# Designing a minibinder against a DUF86 domain-containing protein

The target was a DUF86 domain-containing protein from Actinomycetes.

Target sequence: MHPDSAALLWDARSAATAISHFIAGVDRSDYLEDALRRRAVEREFEIAGEALGRLRHIDPSTAARVPRLAEAVGMRNILIHGYATVVDERVYDTAVSDIPDLIDALTLLLAEAGSATPPTS

Starting binder sequence: SATAEEAVNLLEALAEGVEEEKNLEKLEEIAEAIENNKGASKAGKEFAKLFKEFKKLSDEIDEKDDATEEERKEMKKLYKEIKKALKELGQ

Predicted starting complex, target first:
Amino acid sequence: MHPDSAALLWDARSAATAISHFIAGVDRSDYLEDALRRRAVEREFEIAGEALGRLRHIDPSTAARVPRLAEAVGMRNILIHGYATVVDERVYDTAVSDIPDLIDALTLLLAEAGSATPPTS
Amino acid sequence: SATAEEAVNLLEALAEGVEEEKNLEKLEEIAEAIENNKGASKAGKEFAKLFKEFKKLSDEIDEKDDATEEERKEMKKLYKEIKKALKELGQ
């Protein structure tokens, strides 16, 4: 594992955990009606996708172990650049379907990195 | 026509969040080829100019990993203008 990967994994997991918290107990119709929650989730997807995109660049072998990394990076690119029409249902559905497995994978990779050096926050 | 159709497909892939870095690189190659072509049409030259502005702003947003509302509006405007220029080029 590249020495800088742990910080990127930590940033991605922190953002993914925030998404999980923002949507906990929130059904699709409630998500669609809450502009503040939508913006909060979108920003965390931007943060997570940036960290994962950088991870792929510096440490491709570690990045290959992150499920649906390309989709997370693509979601960030749509959200941050603003040139695409954001489909709010897609953002919610991605959060519900993909975030639990992402958190689990990042937790495992961080545990493996913890035998070396913990990330500085 | 084939070049214009390829560029529209690449632009649409960007809007879907598919292979952004690879597709931006391909679009940049197309824009440079048109810019270097003395026989390029008005629509081709407009595409190349607009794509340079689009790529520059995209890179600035990526460098700071954030975008203002003004930057997002400009990206959306450039995307629409590029798509229009490519449709004219394919005509």

All structures and mutation effects here were predicted by computation rather than measured.

## Step 1: E20→H

The mutation E20→H, in the binder's second helix, was predicted to strengthen binding. The glutamate had hydrogen-bonded to target N77 and H81. Histidine lay against both and hydrogen-bonded to target H81 and Y83, suggesting that a small polar ring suited this patch. H20 entered the parent sequence, the best design so far.

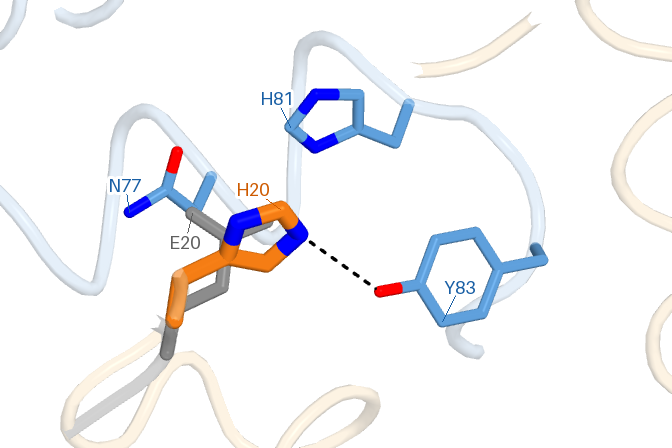
E20→H near target N77, H81 and Y83, with the old side chain gray, the new one orange and target residues blue. Here and below, any dashes link polar atoms that lie close in one sampled model; the text follows the consensus of the predictions, so the two can differ.

## Step 2: D66→Q

Predicted binding was unchanged by D66→Q, in the loop between binder helices 3 and 4. The aspartate had sat near the like-charged target E46, whereas glutamine only grazed target R43 and I80. Removing that possible repulsion was not enough, and the parent sequence stood.

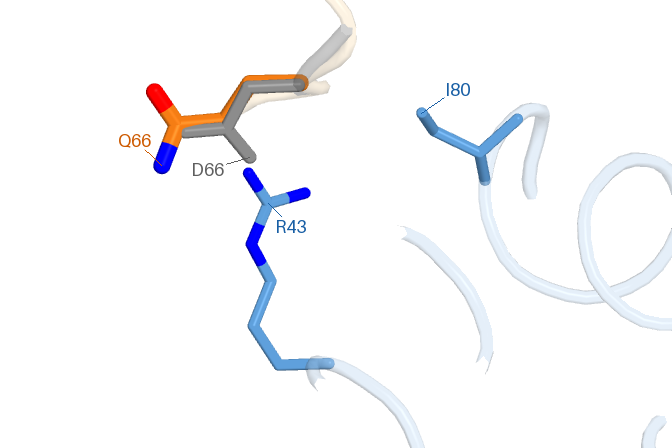
D66→Q with target R43 and I80.

## Step 3: D66→Q and R72→H

Pairing D66→Q with R72→H, in helix 4, was computed to be highly favorable. Binder R72 had formed a salt bridge with target E46 and a hydrogen bond to the target L79 backbone, but lay near the positive target R39. The shorter histidine bonded to the backbone of target I80 and stayed against G82.

Because D66→Q alone had made no difference, the gain probably came from H72 or from the pairing, perhaps through a better fit and less repulsion. Both mutations were kept.

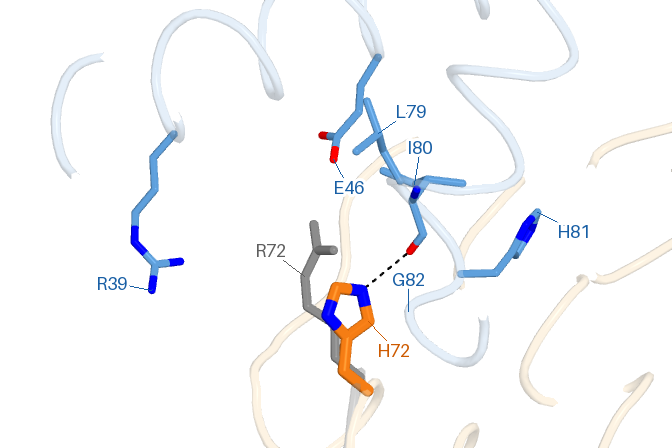
R72→H among target R39, E46 and L79 through G82.

## Step 4: S58→H

S58→H, in helix 3, was predicted to be harmless but no help, and was not kept. Histidine preserved the serine's hydrogen bond to target H81 and also leaned on that residue. Binder H20 and D62 lost their packing there, however, which may have offset any gain.

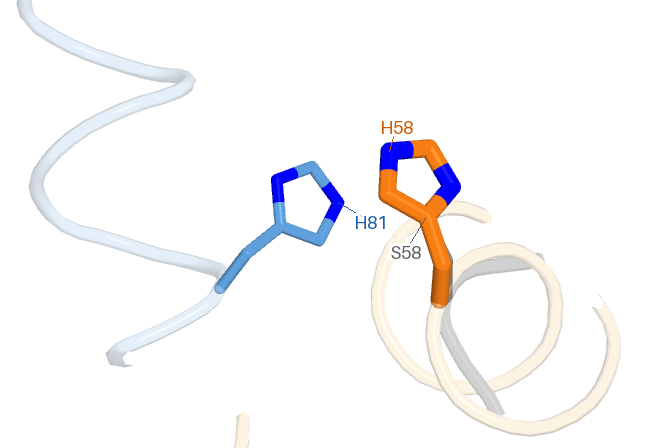
S58→H beside target H81.

## Step 5: H20→Y, D65→S and H72→F

A variant carrying H20→Y, D65→S and H72→F was predicted to bind worse and was dropped. Tyrosine added hydrogen bonds to target H81 and Y83. In the loop, serine replaced a salt bridge to target R76 with hydrogen bonds to target E50 and R76, while phenylalanine gave up the bond to the target I80 backbone. The loss could not be assigned to any one mutation.

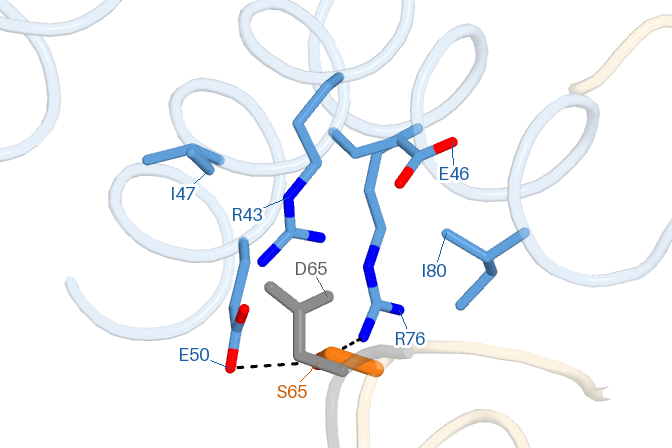
D65→S with nearby target residues, including R43, E50 and R76.

## Step 6: D62→T

Predicted binding was sharply reduced by D62→T, in helix 3, so the aspartate stayed. It had made a salt bridge with target R76 and a hydrogen bond with target H81. The variant could not be placed reliably on the target, but a neutral threonine cannot form that salt bridge, a likely reason for the loss.

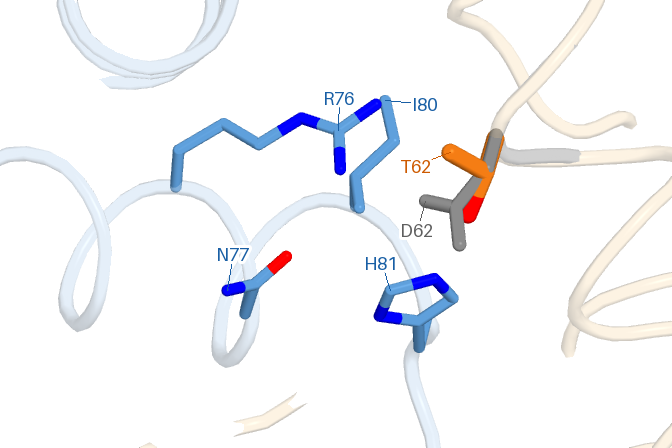
D62→T laid onto the earlier design's pose, near target R76, N77, I80 and H81.

## Step 7: H20→F

H20→F was computed to be unfavorable and was discarded. Like histidine, phenylalanine rested against target N77 and H81, and it reached Y83 as well. The contacts did not explain the decline, although the larger ring may have fitted less well.

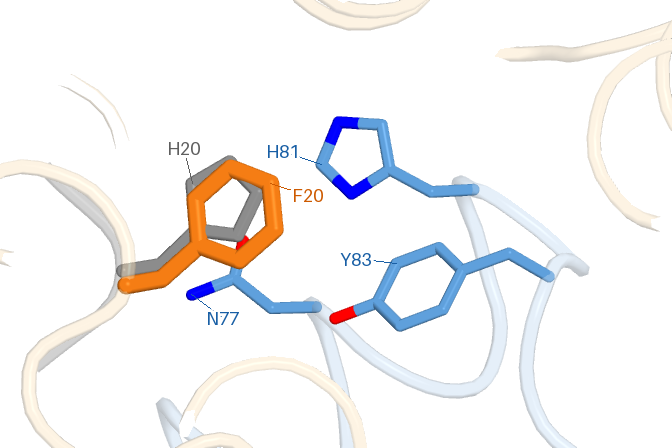
H20→F beside target N77, H81 and Y83.

## Step 8: A67→G

The loop mutation A67→G left predicted binding unchanged. Both residues merely brushed target I80, so the methyl group probably contributed little. The parent sequence kept its alanine.

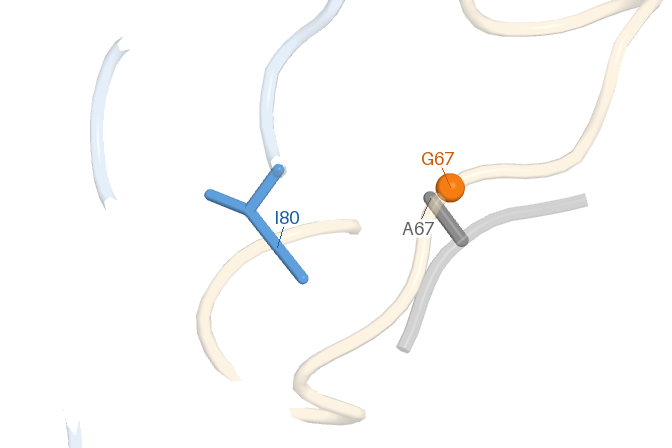
A67→G near target I80.

## Step 9: L14→I, E16→K and S58→V

Together, L14→I, E16→K and S58→V were predicted to strengthen binding greatly, and all were carried forward. In helix 1, position 14 exchanged a backbone hydrogen bond to target Y83 for packing against it, while position 16 remained at the fringe, near target I78. Valine traded the serine's hydrogen bond to target H81 for nonpolar contact with H81 and Y83, and binder H20 regained its hydrogen bond to Y83.

Better enclosure of the target tyrosine was a plausible explanation, though no mutation was tested separately.

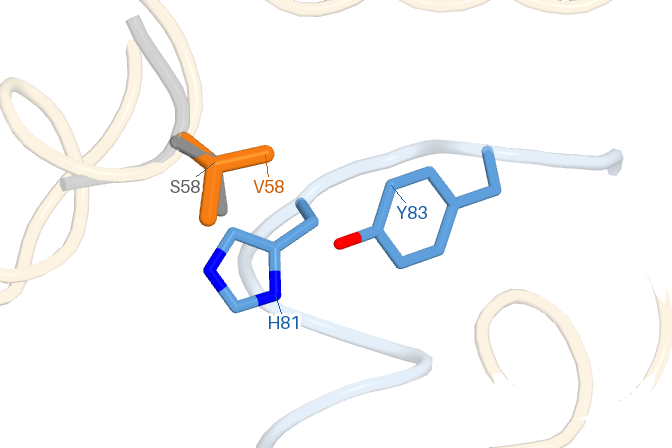
S58→V with target H81 and Y83.

## Step 10: D65→A

D65→A was computed to be neutral and was not adopted. Alanine retained the backbone hydrogen bond to target R43 but lost the salt bridges to target R43 and R76. It also removed a negative charge from beside target E50, so lost attraction and relieved repulsion may have balanced.

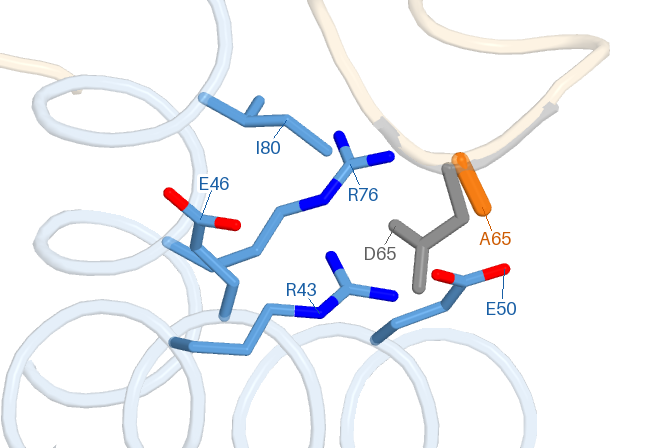
D65→A among target R43, E46, E50, R76 and I80.

## Step 11: I14→R and H20→D

The combination of I14→R and H20→D was predicted to be very harmful. Arginine only skimmed target Y83, where isoleucine had nestled, and aspartate held none of the histidine's contacts with target N77 and Y83. A new salt bridge from binder E19 to target R56 did not compensate. Charged side chains seemed poorly suited to covering the tyrosine, and neither was kept.

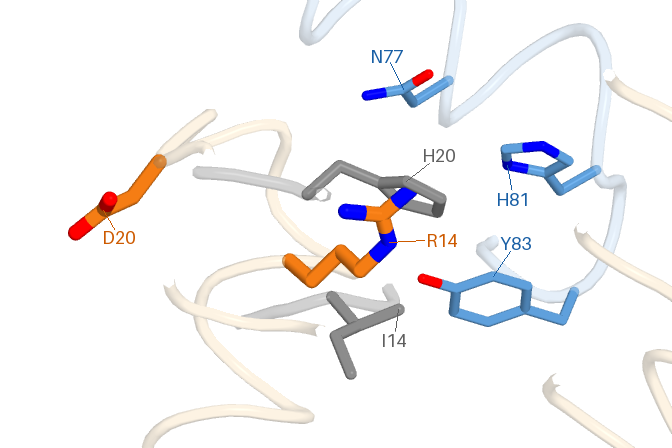
I14→R and H20→D near target N77, H81 and Y83.

## Step 12: A15→L and V58→L

With A15→L in helix 1 and V58→L in helix 3, the design was predicted to bind far worse, so the parent sequence stood. Both leucines still touched target Y83, and L15 also reached target A84, but binder M75 and K76 lost contacts with target G82. The extra bulk may have nudged helix 4 away from this target loop.

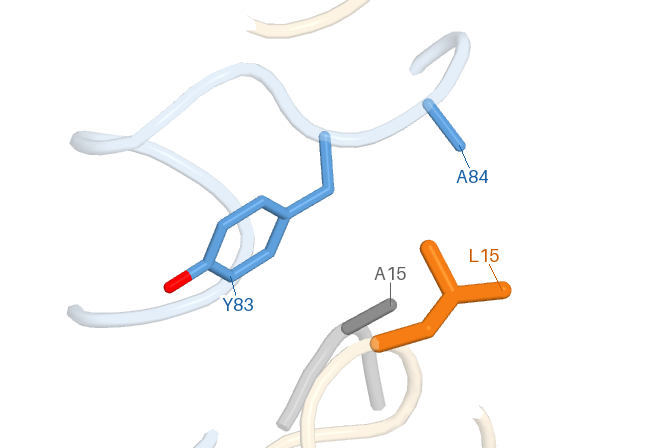
A15→L beside target Y83 and A84.

## Step 13: H20→F, V58→D and Q66→D

Introducing H20→F, V58→D and Q66→D greatly reduced predicted binding, and none was retained. No dependable model of the complex emerged. Phenylalanine had already been unfavorable at position 20, and burying a charge where valine had met target H81 and Y83 could have added to the cost.

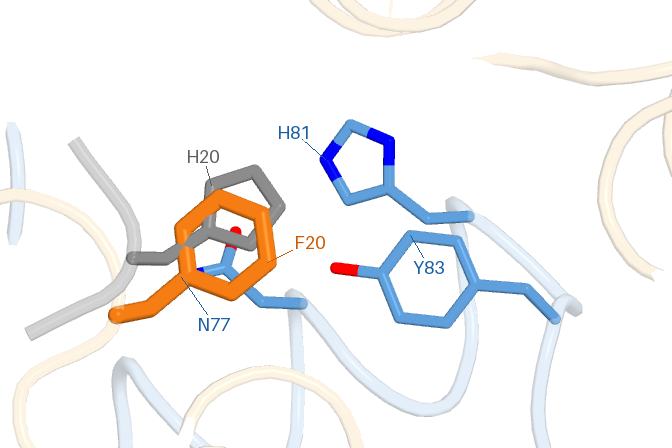
H20→F with target N77, H81 and Y83.

## Step 14: H72→S

H72→S was computed to be strongly unfavorable, and histidine remained. Serine lost the packing and backbone hydrogen bond at target I80 and scarcely reached G82. Binder M75 and K76 also lost contacts with target G82, suggesting that the histidine helped seat helix 4.

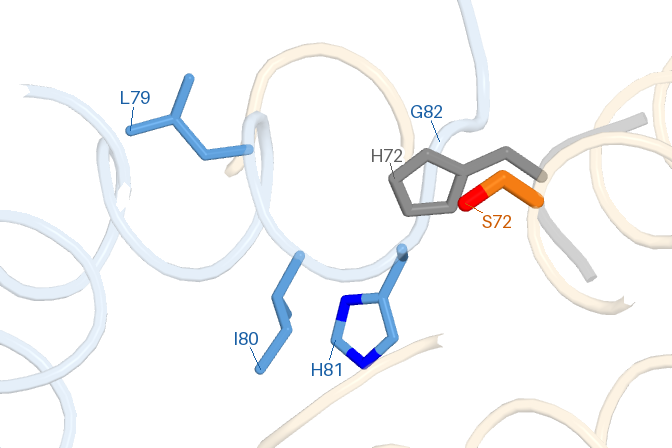
H72→S alongside target L79, I80, H81 and G82.

## Step 15: K16→V, V58→L and D65→Q

K16→V, V58→L and D65→Q were jointly predicted to weaken binding substantially and were set aside. Position 16 stayed peripheral, and glutamine replaced the aspartate's salt bridges with a hydrogen bond to target R76. Leucine touched target H81 but no longer Y83, against which binder A15 and H20 also stopped packing. V58→L, shared with step 12, was a suspect but was never tested alone.

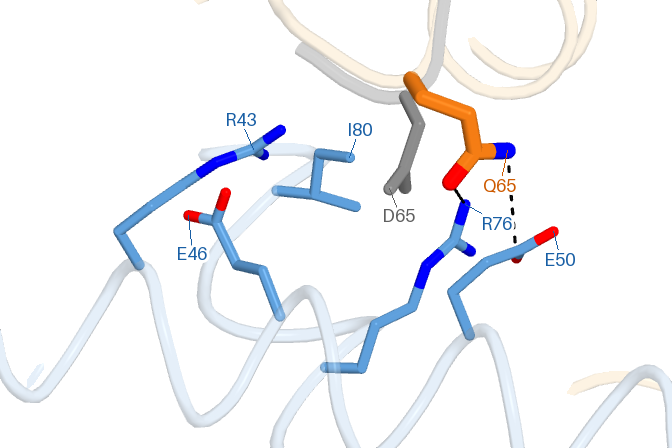
D65→Q among target R43, E46, E50, R76 and I80.

## Step 16: H20→Y

On its own, H20→Y was predicted to be very harmful and was not kept. Tyrosine hydrogen-bonded to target H81 instead of Y83. Binder A15 and V58 lost their contact with target Y83, as did binder M75 with target G82. The larger ring apparently gained its contacts at its neighbors' expense.

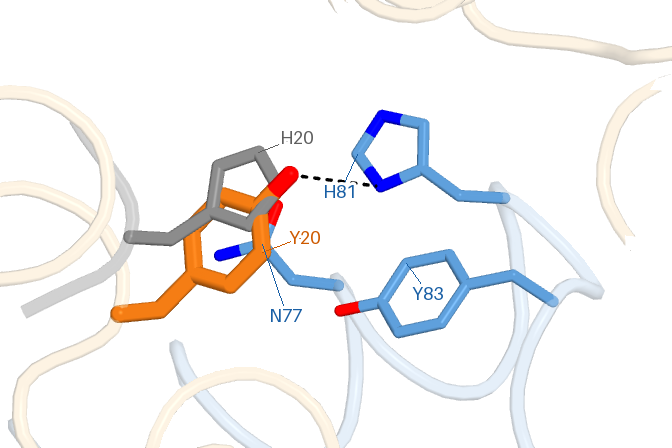
H20→Y near target N77, H81 and Y83.

## Step 17: A15→M, D62→W and H72→L

The variant with A15→M, D62→W and H72→L was predicted to bind much worse and was rejected. Its position on the target was too uncertain to interpret. Tryptophan could not have reproduced the salt bridge to target R76, nor leucine the side-chain hydrogen bond to target I80, and methionine may have crowded target Y83.

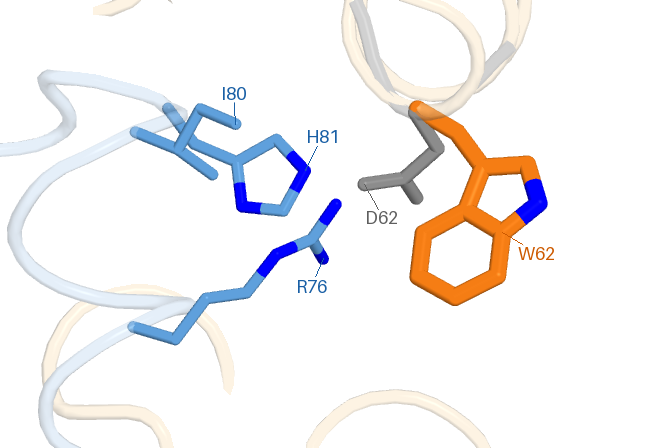
D62→W laid onto the earlier design's pose, near target R76, I80 and H81.

## The final design

The best design arose in step 9 and was predicted to bind far better than the starting sequence. It carried L14→I, E16→K, E20→H, S58→V, D66→Q and R72→H.

Final sequence: SATAEEAVNLLEAIAKGVEHEKNLEKLEEIAEAIENNKGASKAGKEFAKLFKEFKKLVDEIDEKDQATEEEHKEMKKLYKEIKKALKELGQ

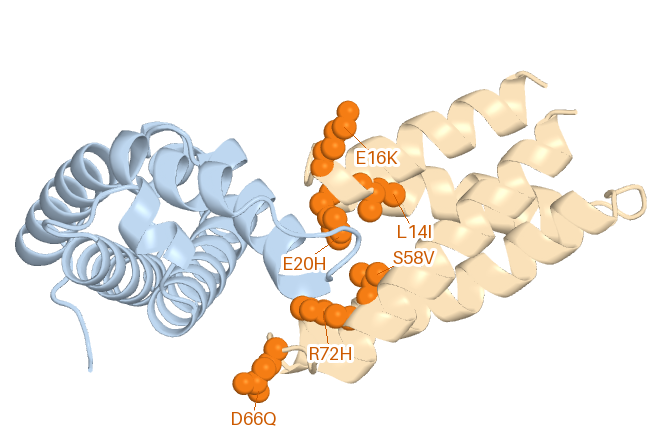
The final complex, with the target pale blue, the binder pale orange and side chains that differ from the start as orange spheres.

## What this target wanted from a binder

The predictions favored a close fit around target I80, H81, G82 and Y83. Compact nonpolar residues at binder positions 14, 15 and 58 (isoleucine, alanine and valine) met Y83, supported by the untested binder residues F54, I61 and M75 along the same patch. Histidine, a small ring able to both pack and hydrogen-bond, was the best residue tried at binder positions 20 and 72. Aspartate was favored at position 62, opposite target R76, whereas single mutations at binder loop positions 65 to 67 made little difference.

The predictions argued against larger rings at binder position 20, shrinking H72 to serine and removing the charge of D62. On the less direct evidence of combined mutations, they also disfavored charges at positions 14 and 58 and bulkier aliphatic side chains at 15 and 58.